# Substitutions in an antibody Fv directed at human FDXACB1

The surface covered on human ferredoxin-fold anticodon-binding domain-containing protein 1 (FDXACB1) comprised a loop bearing two lysines, the adjoining helix and a largely hydrophobic patch of strands. All structures and binding effects described here were computed, and would have to be confirmed by experiment.

Target sequence: LYPPCYVHDVSFWIDQKKGFDELEFHTVARAVSQDTIISIQFLSRFQHPKTQQVSLCYRLTYQTCDKALTQQQVASMQSQFRKEIQQHLYVIPR

Starting Fv: VH: QVQLVQSGAEVKKPGATVKISCKVSGYTFTDYYMHWVQQAPGKGLEWMGRVDPEDGETKYDPKFQGRVTITADTSTDTAYMELSSLRSEDTAVYYCARDYYGDISYWRYFDYWGQGTLVTVSS VL: DIVMTQSPDSLAVSLGERATINCKSSQSVLYSSDNKNYLAWYQQKPGQPPKLLIYWASERESGVPDRFSGSGSGTDFTLTISSLQAEDVAVYYCQQYYSTPTFGQGTKLEQL

Predicted complex (target, then binder):
Amino acid sequence: LYPPCYVHDVSFWIDQKKGFDELEFHTVARAVSQDTIISIQFLSRFQHPKTQQVSLCYRLTYQTCDKALTQQQVASMQSQFRKEIQQHLYVIPR
Amino acid sequence: QVQLVQSGAEVKKPGATVKISCKVSGYTFTDYYMHWVQQAPGKGLEWMGRVDPEDGETKYDPKFQGRVTITADTSTDTAYMELSSLRSEDTAVYYCARDYYGDISYWRYFDYWGQGTLVTVSS
Amino acid sequence: DIVMTQSPDSLAVSLGERATINCKSSQSVLYSSDNKNYLAWYQQKPGQPPKLLIYWASERESGVPDRFSGSGSGTDFTLTISSLQAEDVAVYYCQQYYSTPTFGQGTKLEQL
């Protein structure tokens, strides 16, 4: 009942005209991980002093109750998640 | 000075199609989304959808999905909303509205509105 | 969709008196990433389009008189007109933009 917990951060530049859809971000996370991501925590907002570009950083916690996750499975989900947000949310992962 | 000028009132039969224009001036058309909002007589406001004039990307409210088409023509700085298969309940004033482009928000409020276009659907 | 419910549906207020309009959302419209309430208020007079009054729940749009103020957070919001003027007779709408935009049903403000 207490499988390992994996934590990965994701940060990305947003397209300020298109904007960042936080609700869709959560939806993509659930879809890619098949609900393995149990926590999504906003960590920080950064605005580049020269370009005025904005980046956001979120912490993702992966865990299941009924199957053991490996570090490699989580890394694969994280990699896919980074691809999916770039394709669907107008962001550029960092 | 930002202006959104809409085409004139229309009277249509049920089952017909209407296409309303919204010509902009006073700002760079491709820098902002253009939205369309329906207001039936004596009723509140209902968001219909939006277009990004830069790339033509659209989003529609499911209530109108399949009947509404929103487009933008950057050569004339004009947005269009086309509503097909008209019904009597589509009788309304239709507004184009520009959203505020800014910080990180995906959805925004509407800072400038067109004067409205009355569409009457009667048999 | 986030449902926006205004109260009252209508009210009558004497000139110079305070008018208070409430707006309640079916879920929080406060974004954690920027700590802002995604709520706007509009004024609409007969035969005219809506006019933006307040954004981010409490910020007045340029050119809006300071007798208009917005307050609240999360799910409960209030538009206050501190001293009613004759030109303030209108219908007022709240709007959330936390998700796909939705509007309250409107509150008709009349001169008593």

Antibody residues carry the prefix H: (heavy) or L: (light) and are numbered sequentially along each chain; target residues have no prefix. Initially, H:Asp52, H:Glu54, H:Asp55 and H:Glu57 of CDR-H2 formed salt bridges with the lysine pair, Lys17 and Lys18. CDR-H3 lay along the same loop and reached Ile14 and Arg45, while the light chain met Glu22, Leu23 and Phe42. Each mutant was built from and compared with the baseline, the best design up to that point.

(1) Glutamate in place of L:Gln27, with threonine in place of L:Glu59, left predicted binding essentially unchanged. Neither position engaged the target before or after, and the starting design remained the baseline.

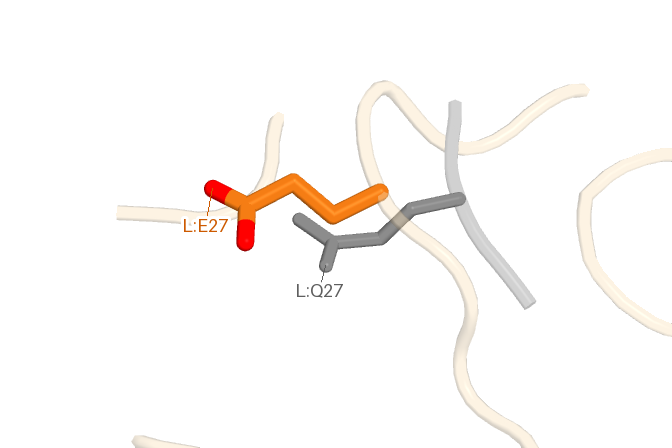
Glutamate (orange) in place of L:Gln27 (gray), with no target residue (blue in other close-ups) near enough to draw. In every panel, a dashed line is a polar contact in that particular model; the text goes by what most predictions agree on, which may be fewer bonds.

(2) Threonine in place of L:Glu59, with tyrosine in place of L:Pro101, slightly improved the modelled interface. Neither site made a steady target contact, although H:Asp103 gained a hydrogen bond to Gln16, so the effect was presumably indirect. Both substitutions were carried forward.

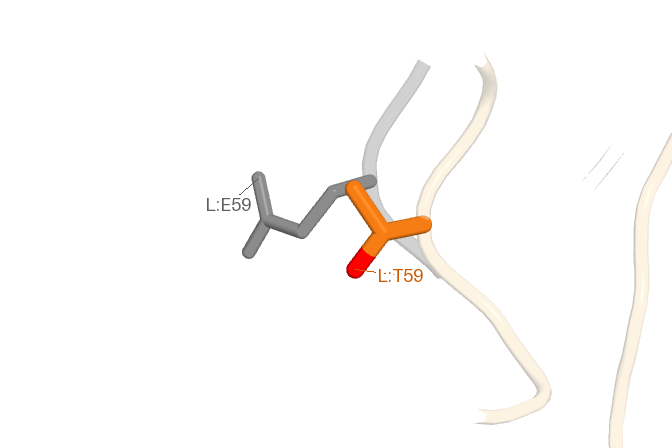
Threonine in place of L:Glu59, with no target residue nearby.

(3) Tyrosine in place of L:Thr59 and proline in place of L:Tyr101 were together predicted to be neutral. Both sites stayed clear of the target. New hydrogen bonds from H:Tyr106 and L:Tyr31 to the Phe20 backbone may have offset the loss of the H:Asp103 bond to Gln16. The baseline stood.

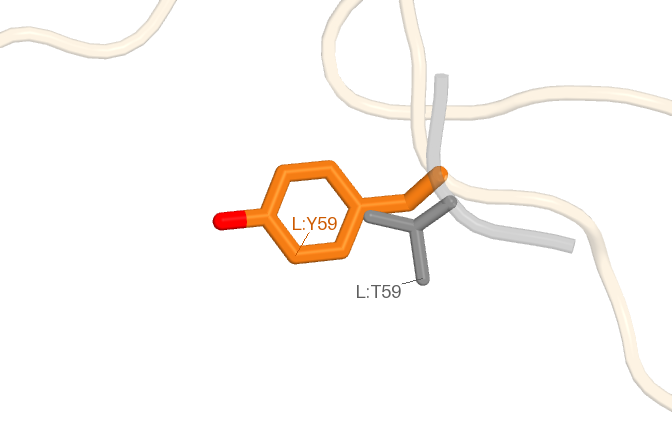
Tyrosine in place of L:Thr59, with no target residue in range.

(4) With threonine in place of L:Ser32 and proline in place of L:Tyr101, predicted binding was slightly weaker. Threonine kept serine's hydrogen bond to Glu22 and added one through its backbone, while H:Asp103 lost its bond to Gln16. Neither substitution could be singled out, and neither was kept.

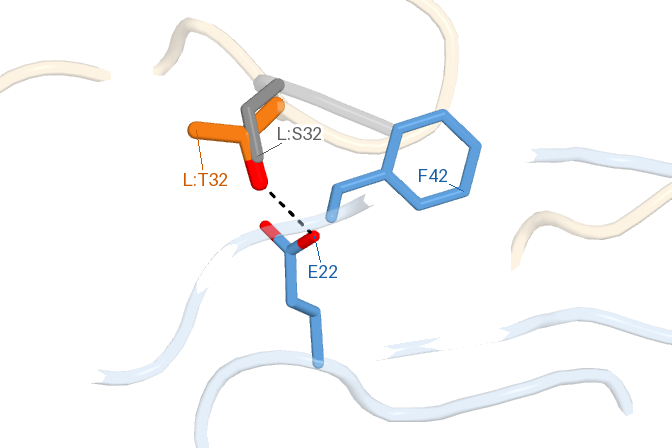
Threonine in place of L:Ser32, beside Glu22 and Phe42.

(5) Phenylalanine in place of H:Tyr33 and tryptophan in place of H:Asp103 were predicted to be tolerated, without net gain. Phenylalanine lay against Lys18 as tyrosine had. Tryptophan exchanged the Arg45 salt bridge and Gln16 hydrogen bond for packing against Arg45, a loss of polar contacts perhaps balanced by new ones elsewhere with the Phe20 backbone. The baseline was retained.

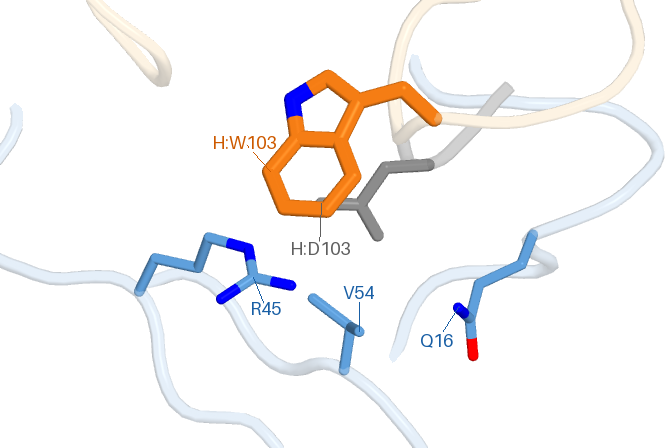
Tryptophan in place of H:Asp103, with Gln16, Arg45 and Val54.

(6) Tryptophan in place of L:Tyr98, with proline in place of L:Tyr101, was predicted to boost binding slightly. Both aromatic rings rested on Leu23, and the larger indole may have covered this nonpolar side chain more fully. Although hydrogen bonds from H:Asp103 to Gln16 and from L:Ser32 to Glu22 were lost, this mutant became the baseline.

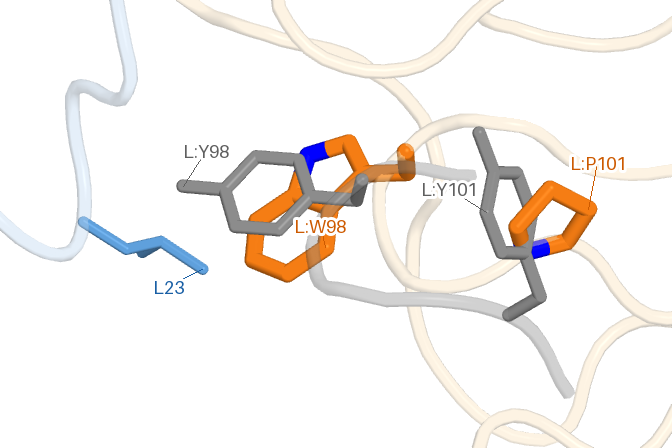
Tryptophan in place of L:Tyr98 and proline in place of L:Tyr101, shown with Leu23.

(7) With tyrosine in place of L:Trp98 and tryptophan in place of L:Pro101, the modelled interface deteriorated. Tyrosine still met Leu23, L:Trp101 found no steady target partner, and other residues gained contacts with Phe20, Asp21 and Leu23. The contacts did not explain the decline, and the pair was dropped.

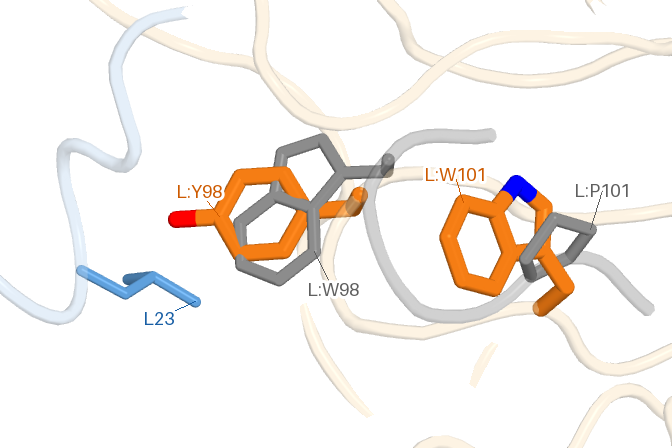
Tyrosine in place of L:Trp98 and tryptophan in place of L:Pro101, shown with Leu23.

(8) Phenylalanine in place of L:Trp98 had a slightly negative predicted effect. Contact with Leu23 persisted, so the cost may have reflected the smaller ring's reduced coverage. Tryptophan stayed in the baseline.

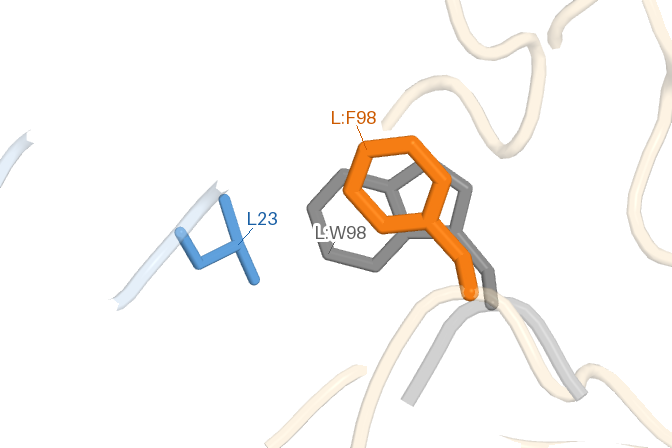
Phenylalanine in place of L:Trp98, beside Leu23.

(9) Phenylalanine in place of L:Ser33, with tyrosine in place of L:Trp98, was predicted to be advantageous. Serine had hydrogen-bonded to Glu22 and touched Phe42, whereas phenylalanine packed against both. Since L:98 simply kept its Leu23 contact, greater nonpolar burial at L:33 was a plausible cause, though not isolated here. Both substitutions entered the baseline.

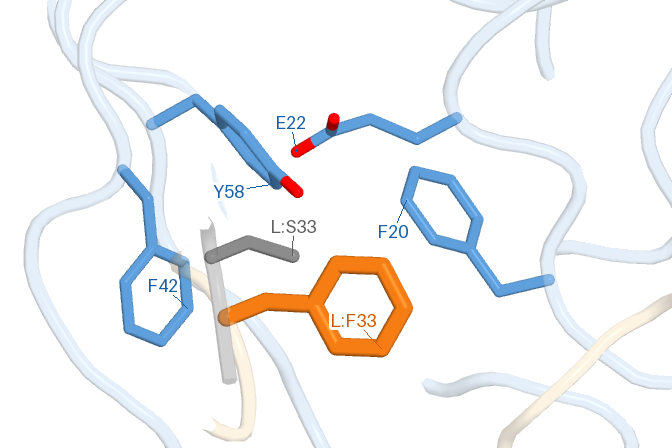
Phenylalanine in place of L:Ser33, among Phe20, Glu22, Phe42 and Tyr58.

(10) Serine in place of L:Phe33, with tyrosine in place of L:Thr100, was predicted to diminish binding. Serine reached Phe42 but not Glu22, H:Ile104 lost contact with Leu56, and L:100 remained outside the interface. Reduced packing probably contributed, and the mutant was set aside.

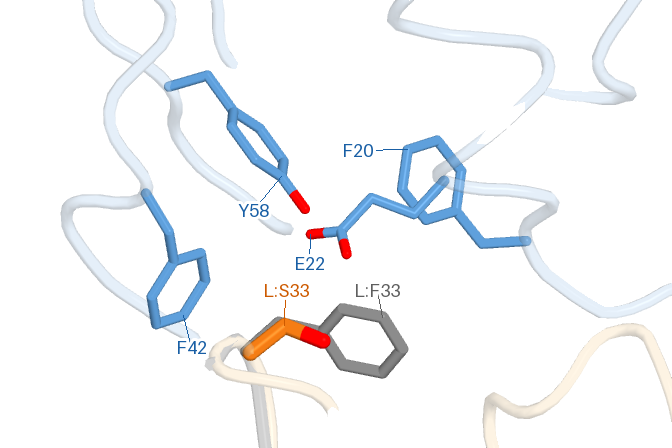
Serine in place of L:Phe33, among Phe20, Glu22, Phe42 and Tyr58.

(11) Phenylalanine in place of H:Tyr33 and isoleucine in place of H:Val51 made little difference to predicted binding. The ring now touched Lys17 as well as Lys18, while H:51 had no target partner. H:Asp103 gained hydrogen bonds to Gln16, and H:Ile104 traded Leu56 for Arg45. The baseline did not change.

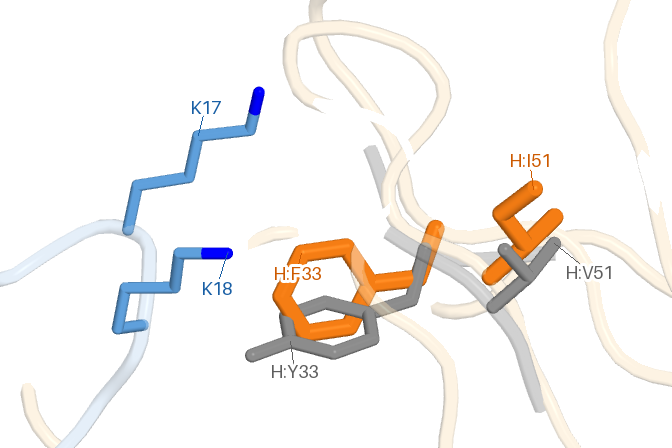
Phenylalanine in place of H:Tyr33 and isoleucine in place of H:Val51, shown with Lys17 and Lys18.

(12) Asparagine in place of L:Phe33 made predicted binding weaker. The amide hydrogen-bonded to Glu22 and Tyr58 and still touched Phe42, but the packing against Glu22 disappeared, as did that of H:Ile104 against Leu56. This single substitution suggested that the site valued nonpolar contact above hydrogen bonds, which must repay the cost of displacing water. Phenylalanine was retained.

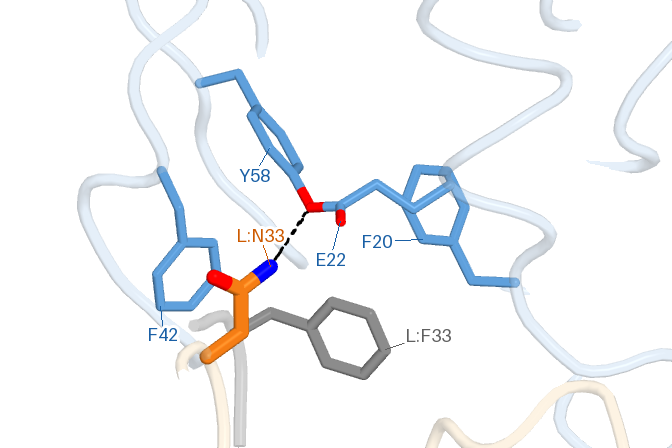
Asparagine in place of L:Phe33, among Phe20, Glu22, Phe42 and Tyr58.

(13) For serine in place of L:Phe33 with leucine in place of L:Pro101, the predicted effect was negative. Serine again kept only the Phe42 contact, and leucine did not engage the target. The resemblance to mutant 10 pointed to the missing ring, and the baseline stood.

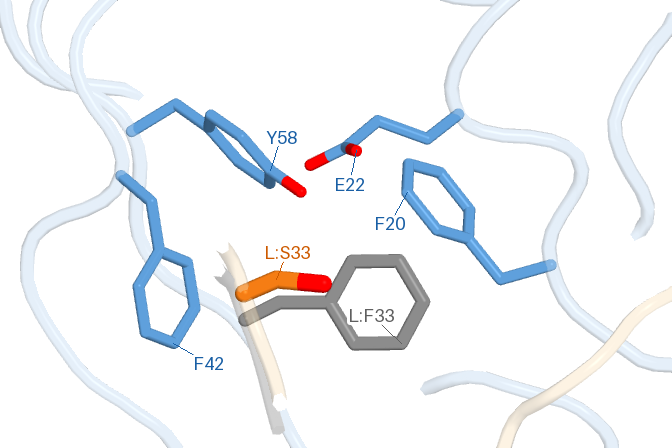
Serine in place of L:Phe33, with Phe20, Glu22, Phe42 and Tyr58.

(14) With isoleucine in place of H:Val51, aspartate in place of H:Glu54 and proline in place of L:Phe33, the modelled interface improved greatly. Proline kept Phe42 and exchanged Glu22 for Leu56, giving it wholly hydrophobic partners, and may also have stiffened CDR-L1. The shorter aspartate preserved the Lys17 salt bridge and added packing against that lysine; isoleucine made no steady target contact. Elsewhere, H:Ile104 reached Arg45, and H:Tyr106 gained Tyr90 and a backbone hydrogen bond with Phe20, while H:Tyr33 loosened from Lys18 and H:Arg108 released Gln16. All three substitutions were carried forward, their separate contributions unresolved.

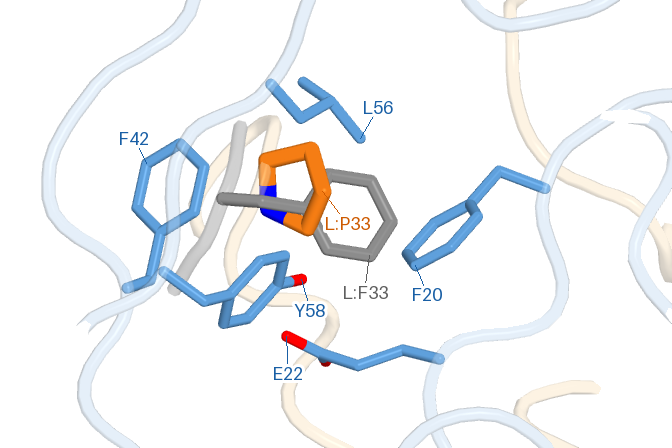
Proline in place of L:Phe33, among Phe20, Glu22, Phe42, Leu56 and Tyr58.

(15) Proline in place of H:Gly102, tyrosine in place of L:Trp56 and histidine in place of L:Thr100 left predicted binding about the same. None of these positions touched the target consistently, before or after, though L:Ser99 lost contact with Leu23. The mutant was not adopted.

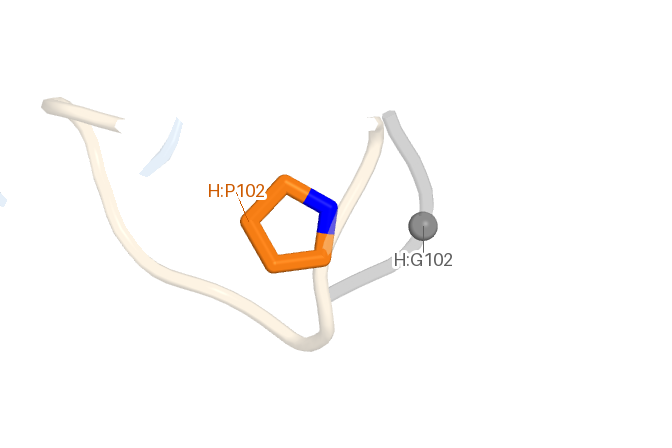
Proline in place of H:Gly102, with no target residue nearby.

(16) With phenylalanine in place of H:Tyr33, proline in place of H:Gly102 and glycine in place of L:Ser99, predicted binding was slightly stronger. Phenylalanine settled against Lys18, where tyrosine had only grazed the lysines, whereas glycine gave up most of serine's contact with Leu23. Proline stayed off the target but may have restrained CDR-H3. No single cause was established, and all three were kept.

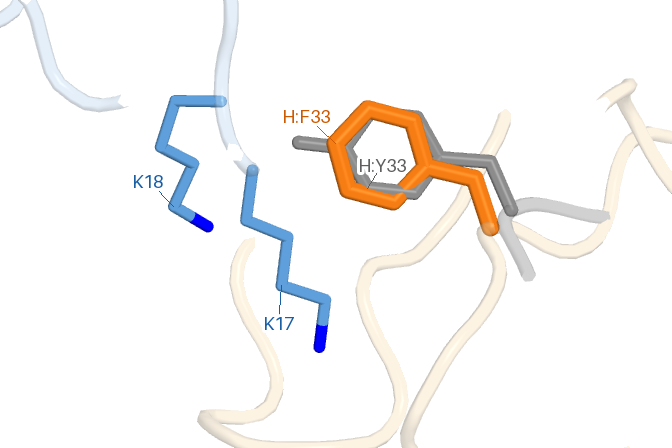
Phenylalanine in place of H:Tyr33, beside Lys17 and Lys18.

Mutant 16 was the best design overall, with a confidently modelled interface and far stronger predicted binding than the starting Fv. It differed from the start by H:Phe33, H:Ile51, H:Asp54, H:Pro102, L:Pro33, L:Thr59 and L:Gly99.

Final Fv: VH: QVQLVQSGAEVKKPGATVKISCKVSGYTFTDYFMHWVQQAPGKGLEWMGRIDPDDGETKYDPKFQGRVTITADTSTDTAYMELSSLRSEDTAVYYCARDYYPDISYWRYFDYWGQGTLVTVSS VL: DIVMTQSPDSLAVSLGERATINCKSSQSVLYSPDNKNYLAWYQQKPGQPPKLLIYWASTRESGVPDRFSGSGSGTDFTLTISSLQAEDVAVYYCQQYYGTPTFGQGTKLEQL

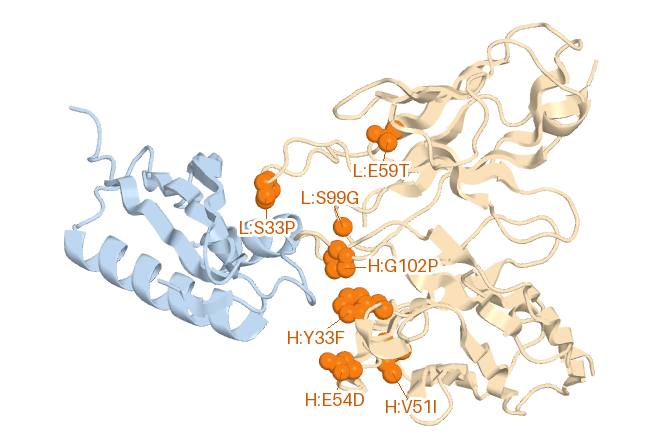
The final complex, with the target pale blue, the Fv pale orange and side chains that differ from the start as orange spheres.

The predictions favored a binder that met the lysine loop with negative charge and the strands with nonpolar side chains. Carboxylates at H:52, H:54, H:55 and H:57 held Lys17 and Lys18, although their removal was never tested, and an aromatic ring at H:33 flanked Lys18. In CDR-H3, aliphatic H:Ile104 and aromatic H:Tyr106 combined packing with backbone hydrogen bonds to Phe20, while the H:Asp103 salt bridge to Arg45 appeared replaceable.

On the light chain, L:Tyr31 and L:Ser32 engaged Glu22, and an aromatic residue at L:98 covered Leu23, with tryptophan slightly ahead of phenylalanine and tyrosine serving in the best design. The clearest predicted preference was for proline or phenylalanine at L:33, against Phe42. The predictions argued against serine or asparagine there, even where hydrogen bonds were added, and showed no consistent benefit from larger side chains at L:100 or L:101.